# A Minibinder on the Sheet of a Streptomyces Cupin Domain

An aspartate stood out on the surface of the target, a cupin domain from Streptomyces: a charged side chain set among the leucines and tyrosines of a β-sheet. A 92-residue minibinder was varied against this surface. All structures and outcomes described here were computed, and none was tested by experiment.

Target sequence: MRNTVRAAAVGAALVALSRDYTLREITIPPGQATGWHYHDGYLYAYVKQGTLSHFDATCASDGVYKKGSFLTEPPGADHVHVGENRGTTDLVLDVLYVLPHGAPFSQDAPDLGCELP

Starting binder: GDEEQARAVAAGIRRSPELRRMLRTPLFASTRRITVRSFPDPRNPRIRVREVQADLPPDLDPRASLPPLFRFFDLIPGLAGPEGSYSFVVEL

Predicted complex (target, then binder):
């Protein structure tokens, strides 16, 4: 019984330290935005179609990513950001999420009230 | 139908050594379950999401491996309507 409890506790700890890999393709129509958010792990994104306008918590653009671009989004509440499609065609992103086991895909952050450029 | 779509996806995976390696399980399993979900983003329902859950090798280098993985979306047939799900099993 005690050895079984120890093995189960070790197993649960190893699962908690593991990372979840998820692939998503995200289609953002013209004029739409993701909302202000951050992630608990790394995202690796590829712009398959259109152009991604990306803004950080200072209300500044930190990138304009055209078709064929790769970008990485680091984790943490100090990396709040928003993505917007300012183009006239659909923006298509292929994204690999590398998250702590059981973590949500994103964490909502308050609207920063930015007047984005 | 779904069987024809699953066969086409399996054939496409078999023709791509990179996808076969990345989607293959290492022990006792010659098959892989792939789940595809399509749904609107709950925070902005105009944003559409297609999601694939797959076990990836723990030594995967995301930057080197991402182009083959993202081409996988070209093999996946579209789902009718704004929300749907299906699973299929491929033999690798």

The binder's second strand paired through its backbone with target Leu23, Glu25 and Thr27, and the preceding loop reached target Gln32 and Asp108. Its third helix lay across the sheet, over the aspartate, Asp94. Each step made one or more replacements in the baseline, the best binder up to that point.

## Step 1: isoleucine 47 to leucine, arginine 50 to tyrosine, leucine 69 to tryptophan

The bottom line on these three replacements was far poorer predicted binding. In the baseline, Ile47 had rested on target Ile28, Arg50 had formed a salt bridge with target Glu25, and Leu69 had touched target Leu23. The variant could not be placed reliably, so its contacts were unknown. The lost charge pair or the bulk of tryptophan may have hurt, but no single replacement could be blamed. None was kept.

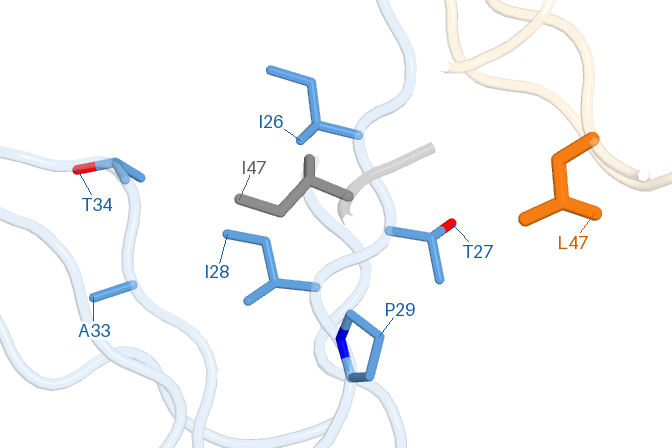
Isoleucine 47 to leucine, overlaid on the earlier pose near target Ile28, with the old side chain gray, the new one orange and target residues blue. Only one of the repeated predictions is pictured each time, with dashes for its possible hydrogen bonds; only those that persist from model to model count as bonds in the text.

## Step 2: leucine 56 to valine

With leucine 56 to valine, the binder appeared in the model to hold the target about as tightly. Both side chains leaned on target Tyr21 from a binder loop, suggesting that a smaller aliphatic group sufficed against the ring. Leu56 stayed.

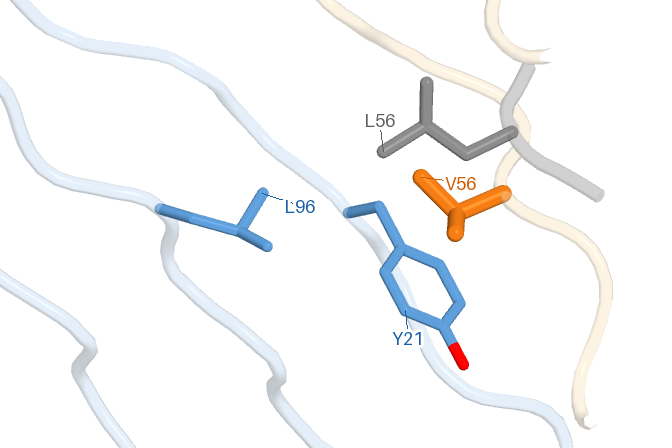
Leucine 56 to valine, with target Tyr21 and Leu96.

## Step 3: arginine 43 to tyrosine, isoleucine 47 to tyrosine, leucine 66 to glutamate

With these replacements, the design was predicted to rank far below the baseline as a binder. Arg43 had bonded to target Ser106 and Asp108, Ile47 had met target Ile28, and Leu66 had nestled against target Tyr44, Phe70 and Leu96. No dependable arrangement emerged for the variant. Burying a carboxylate in that nonpolar patch was plausibly costly, although the new tyrosines may also have contributed. The baseline stood.

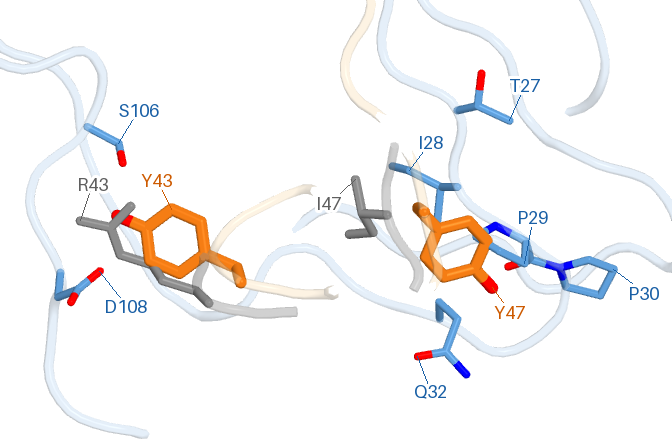
Isoleucine 47 to tyrosine and arginine 43 to tyrosine, overlaid on the earlier pose near target Ile28, Ser106 and Asp108.

## Step 4: valine 49 to isoleucine, phenylalanine 73 to glutamine, valine 89 to proline

In silico, this variant's affinity declined steeply from the baseline. Position 49 kept its contact with target Arg24, and position 89 had no lasting target contact in either form. Phe73 had covered target Leu23, Arg24, Glu25 and Asp94, whereas Gln73 made only a backbone hydrogen bond to that aspartate. The binder shifted, and its Pro62 and Leu66 left target Tyr44. Either the lost ring or a proline within the third strand could have been responsible. The set was dropped.

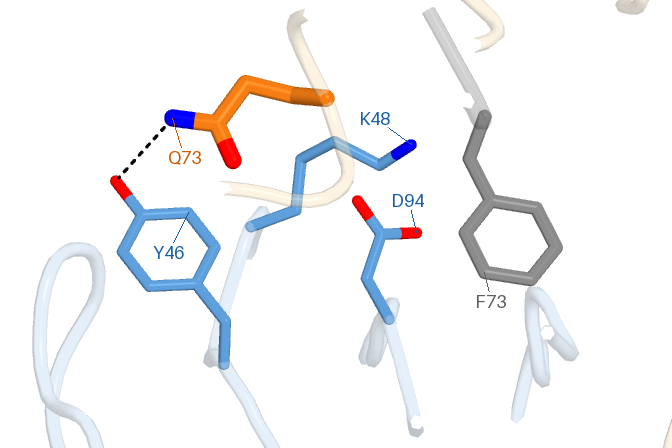
Phenylalanine 73 to glutamine, with the old binder overlaid on the new pose near target Tyr46, Lys48 and Asp94.

## Step 5: phenylalanine 73 to glutamine

Predicted affinity after phenylalanine 73 to glutamine alone stood far below that of the baseline. Glutamine traded the ring's broad packing for a hydrogen-bonded contact with target Tyr46. The binder shifted again, separating its Pro62, Leu66 and Leu69 from target Tyr44, Phe70 and Leu23, respectively. This replacement was thus enough to cause a loss like that of step 4, probably because a nonpolar side chain here helped seat the whole helix. It was not kept.

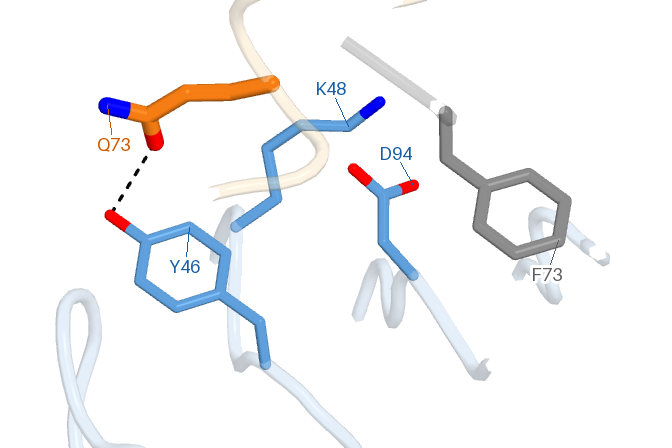
Phenylalanine 73 to glutamine alone, with the old binder overlaid on the new pose near target Tyr46, Lys48 and Asp94.

## Step 6: aspartate 74 to glutamate

For aspartate 74 to glutamate, the direction of predicted binding was sharply upward. Glutamate preserved the salt bridge to target Lys48 and also packed against that lysine, despite lying near the like charges of target Glu25 and Asp94. Elsewhere, binder Pro58 gained a backbone hydrogen bond to target Tyr21, Leu60 settled against the same tyrosine, and Pro62 reached target Val98. The extra methylene may have let this particular helix sit better, though the local contacts did not fully explain so large a gain. Glu74 entered the baseline.

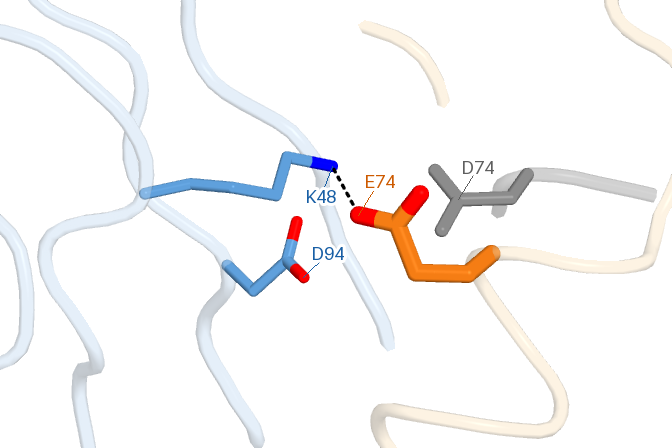
Aspartate 74 to glutamate, with target Lys48 and Asp94.

## Step 7: valine 49 to isoleucine, phenylalanine 73 to leucine, proline 77 to leucine

The net result of these three replacements was improved predicted binding. Ile49 lay against target Arg24, as valine had. Leu73 retained the ring's contacts with target Leu23, Arg24 and Asp94, while target Glu25 passed to Leu77, whose predecessor had made no steady contact. Binder Glu74 lost both its hold on target Lys48 and its unfavorable closeness to target Glu25.

Leucine apparently supplied the nonpolar surface at position 73 that glutamine lacked, and removing a proline may have steadied the helix. The credit could not be divided, and all three were carried forward.

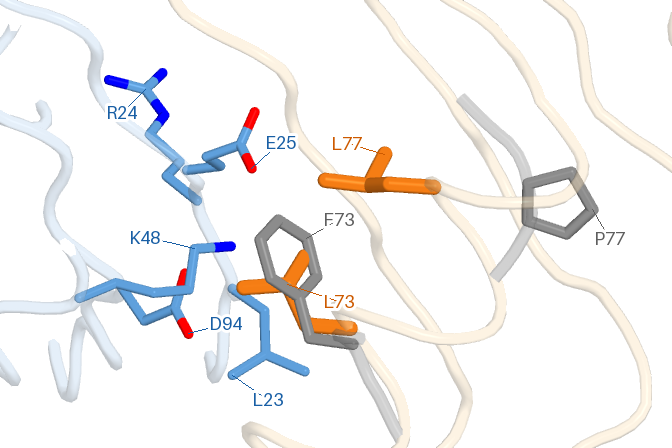
Phenylalanine 73 to leucine and proline 77 to leucine, with target Leu23, Arg24, Glu25, Lys48 and Asp94.

## Step 8: isoleucine 49 to glutamate

With isoleucine 49 to glutamate, modelled binding appeared about as tight as before. Packing against target Arg24 became a salt bridge, and the glutamate also touched target Ile26. Binder Ile47 gained target Thr34, while Arg50 stopped packing against target Glu25. An exposed charge pair may have done little more than repay the cost of shedding water. Ile49 remained.

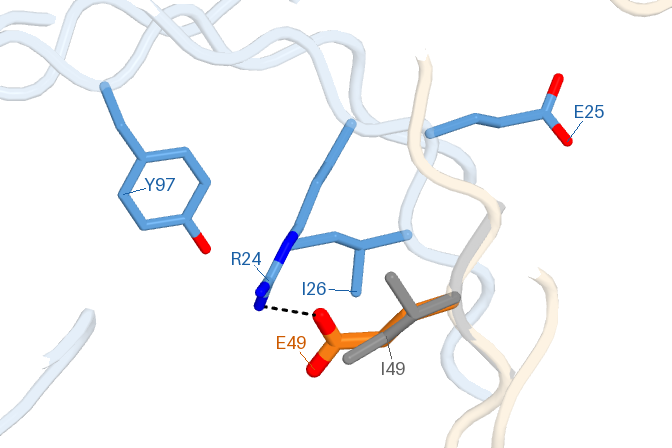
Isoleucine 49 to glutamate, with target Arg24, Glu25 and Ile26.

## Step 9: arginine 46 to asparagine

With arginine 46 to asparagine, the binder's expected rank was alongside the baseline. Asparagine kept the contact with target Gln32 and added a hydrogen bond to it, perhaps one that water could supply equally well. Arg46 was retained.

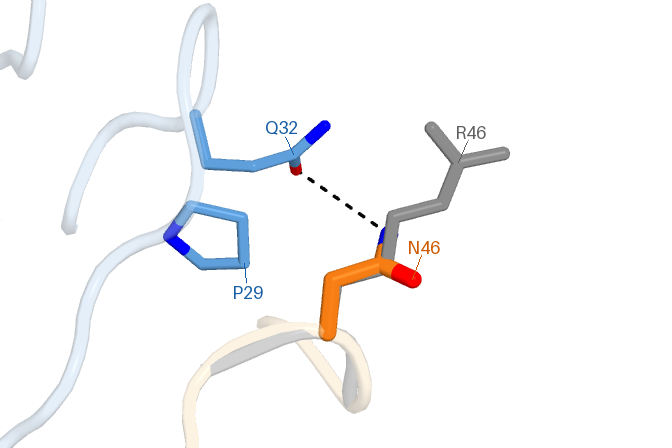
Arginine 46 to asparagine, with target Pro29 and Gln32.

## Step 10: glutamate 3 to arginine, valine 36 to isoleucine, serine 65 to asparagine

This variant's computed affinity was on par with the baseline. The positions lay in the binder's first helix, first strand and third helix, and none engaged the target steadily before or after. That probably explained why even a charge reversal made no clear difference. None was adopted.

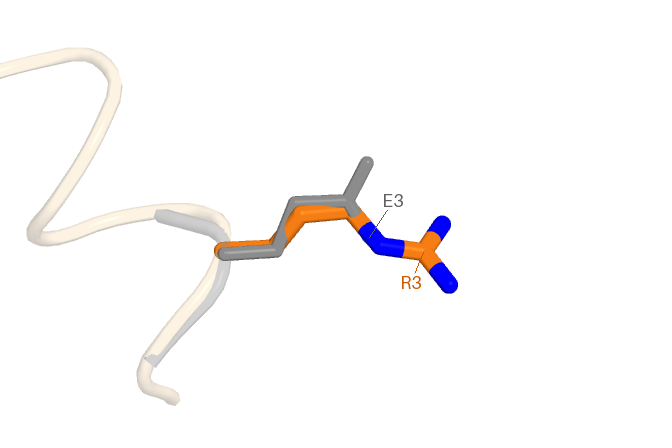
Glutamate 3 to arginine, with no target residue near enough to be drawn.

## Step 11: leucine 69 to isoleucine

Predicted affinity after leucine 69 to isoleucine stood level with the baseline. Leucine by then touched both Leu23 and Leu96 of the target. Its isomer kept only the former, while binder Phe70 picked up target Ala45. The nonpolar patch seemed to tolerate this modest reshaping, and Leu69 stayed.

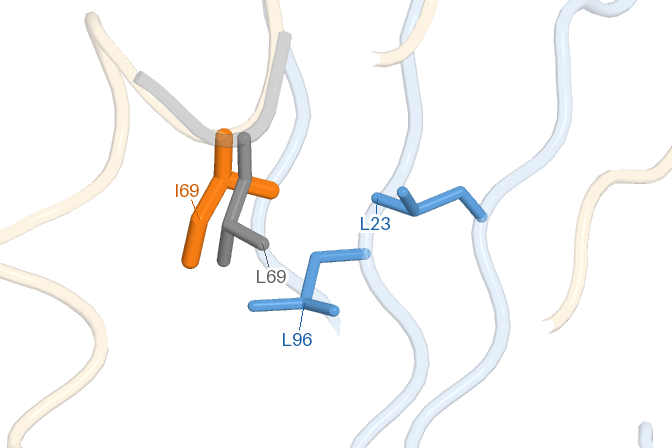
Leucine 69 to isoleucine, with target Leu23 and Leu96.

## Step 12: arginine 43 to asparagine, glutamine 53 to serine, proline 57 to serine

Taken together, these replacements moved predicted binding in neither direction. Arg43 had touched target His37, hydrogen-bonded to Ser106 and formed a salt bridge with Asp108; asparagine offered only a hydrogen bond to the last. Ser53 merely grazed target Thr22, to which glutamine had bonded. Position 57 lost a faint contact with target Tyr21, and binder Pro58 lost its hydrogen bond there. These mostly polar contacts seemed to contribute little on balance. The baseline was unchanged.

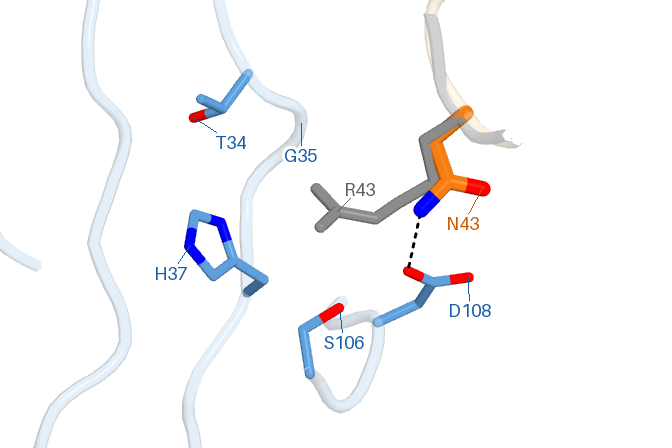
Arginine 43 to asparagine, with target His37, Ser106 and Asp108.

## Step 13: valine 36 to isoleucine, glutamate 74 to aspartate, valine 89 to proline

The verdict on these three replacements was that predicted binding was essentially unaffected. Positions 36 and 89 stayed off the interface. Glu74 no longer had a steady partner, and aspartate restored the salt bridge to target Lys48 while approaching target Glu25 and Asp94, so attraction and repulsion may have cancelled. Unless the other replacements masked a loss, glutamate's advantage in step 6 had depended on neighbors since replaced. The baseline kept Glu74, and none of the three was adopted.

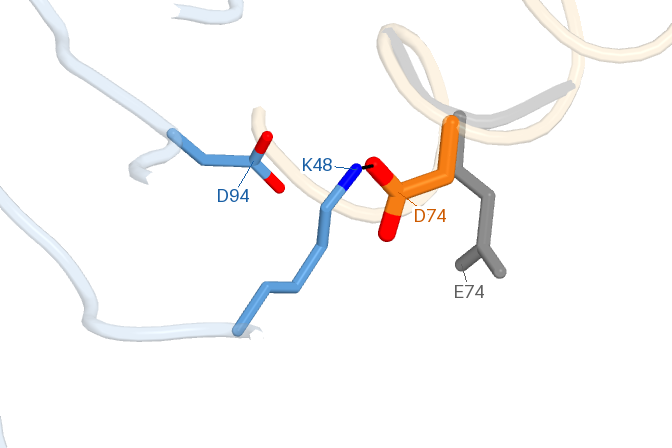
Glutamate 74 to aspartate, with target Lys48 and Asp94.

## Step 14: asparagine 44 to leucine

With asparagine 44 to leucine, the binder was predicted to hold on about as tightly. Hydrogen bonds to target Gln32 and the backbone of Ala33 gave way to packing against target Thr34, and binder Phe39 left target Arg24. The new nonpolar contact may have offset those losses. Asn44 remained.

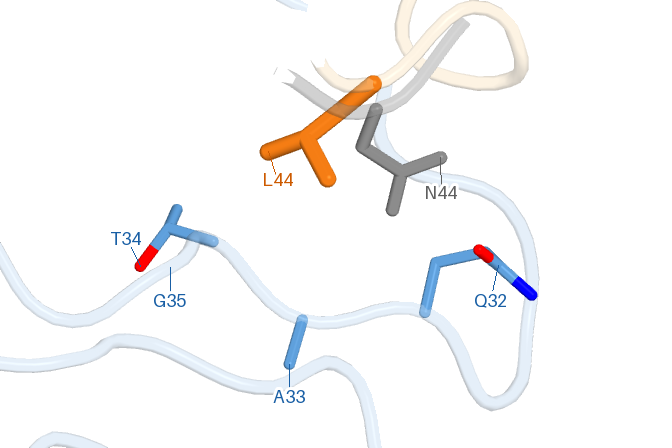
Asparagine 44 to leucine, with target Gln32, Ala33 and Thr34.

## Step 15: valine 36 to isoleucine, glutamine 53 to glutamate, arginine 63 to glutamate

With these replacements, the modelled binder ranked beside the baseline. Position 36 again made no steady contact, and Glu53 only brushed target Thr22, losing glutamine's hydrogen bond. Position 63 leaned on target Tyr44 with either charge, suggesting that this contact did not depend on its sign. The set was not retained.

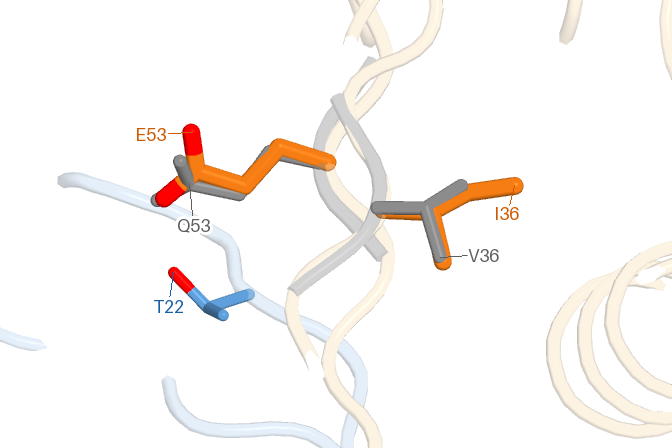
Glutamine 53 to glutamate and valine 36 to isoleucine, with target Thr22.

## Step 16: arginine 46 to glutamine

In silico, the affinity of the arginine 46 to glutamine variant roughly matched the baseline. Like asparagine earlier, glutamine stayed against target Gln32 and added a hydrogen bond without evident benefit. This loop position seemed to accept an amide as readily as a positive charge, and Arg46 stayed.

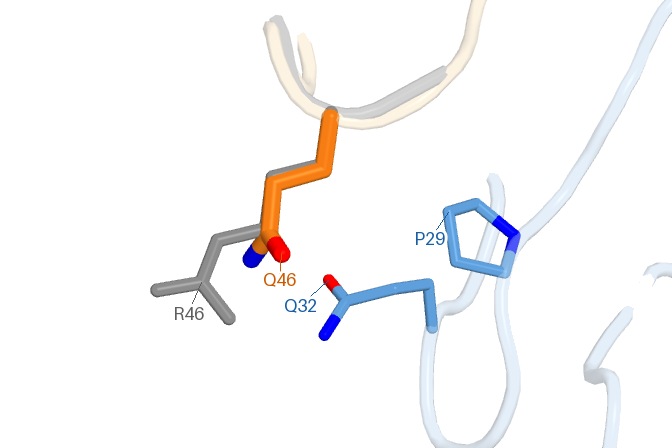
Arginine 46 to glutamine, with target Pro29 and Gln32.

## Step 17: arginine 43 to glycine

Computed affinity after arginine 43 to glycine stood about level with the baseline. Removing the side chain erased its contacts with target His37, Ser106 and Asp108. As step 12 had suggested, this network seemed dispensable, perhaps because immobilizing and desolvating a long arginine cost as much as its bonds returned. Glycine was not adopted.

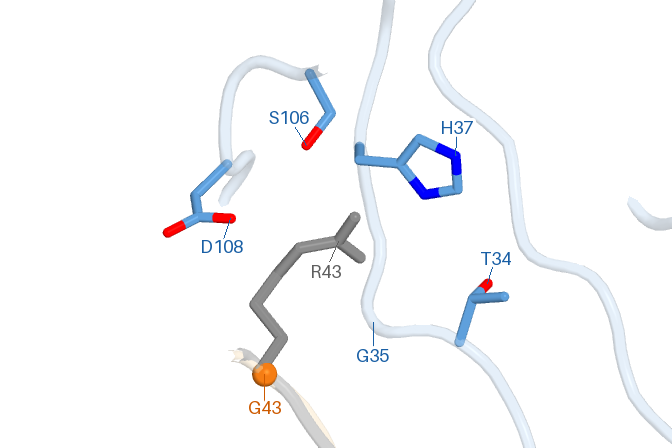
Arginine 43 to glycine, with target His37, Ser106 and Asp108.

## The resulting binder

The best design was that of step 7, which was predicted to bind far better than the start. It carried aspartate 74 to glutamate, valine 49 to isoleucine, phenylalanine 73 to leucine and proline 77 to leucine, and its interface was modelled with confidence.

Final binder: GDEEQARAVAAGIRRSPELRRMLRTPLFASTRRITVRSFPDPRNPRIRIREVQADLPPDLDPRASLPPLFRFLELILGLAGPEGSYSFVVEL

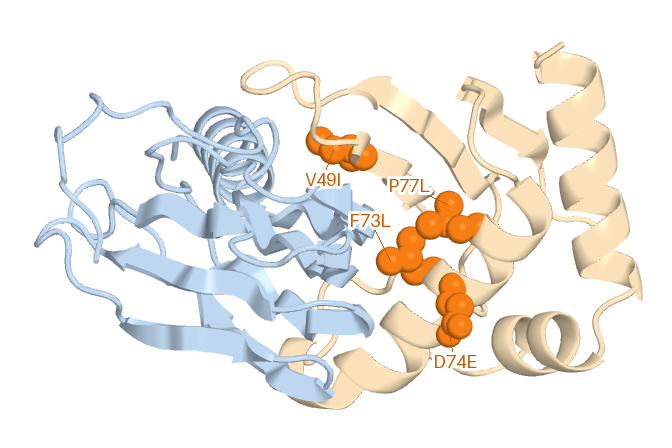
The whole final complex, with the target pale blue, the binder pale orange and side chains that differ from the start as orange spheres.

## What the target wanted from a binder

The predictions favored a paired strand beside a helix with a nonpolar face. Binder Arg48, Arg50 and Val52 supplied the backbone pairing, while Arg50 and Glu51 complemented the charges of target Glu25 and Arg24. On the helix, Pro62, Leu66, Leu69, Phe70 and Leu73 covered the patch around target Leu23, Tyr44, Asp94 and Leu96. Position 73 suited phenylalanine or leucine, even beside the target's aspartate, and the best combination joined Leu73 with Leu77 and Ile49. Glutamate at 74 was strongly favored over aspartate only before that combination arrived.

The clearest thing to avoid was polar glutamine at 73. The predictions also disfavored sets that changed Ile47 along with either a charge at 66 or aromatic bulk at 50 and 69, though individual blame remained uncertain. Similar aliphatic residues were tolerated at 56 and 69. Adding or removing polar contacts at binder positions 43, 44, 46, 49 and 53 left predicted binding much the same.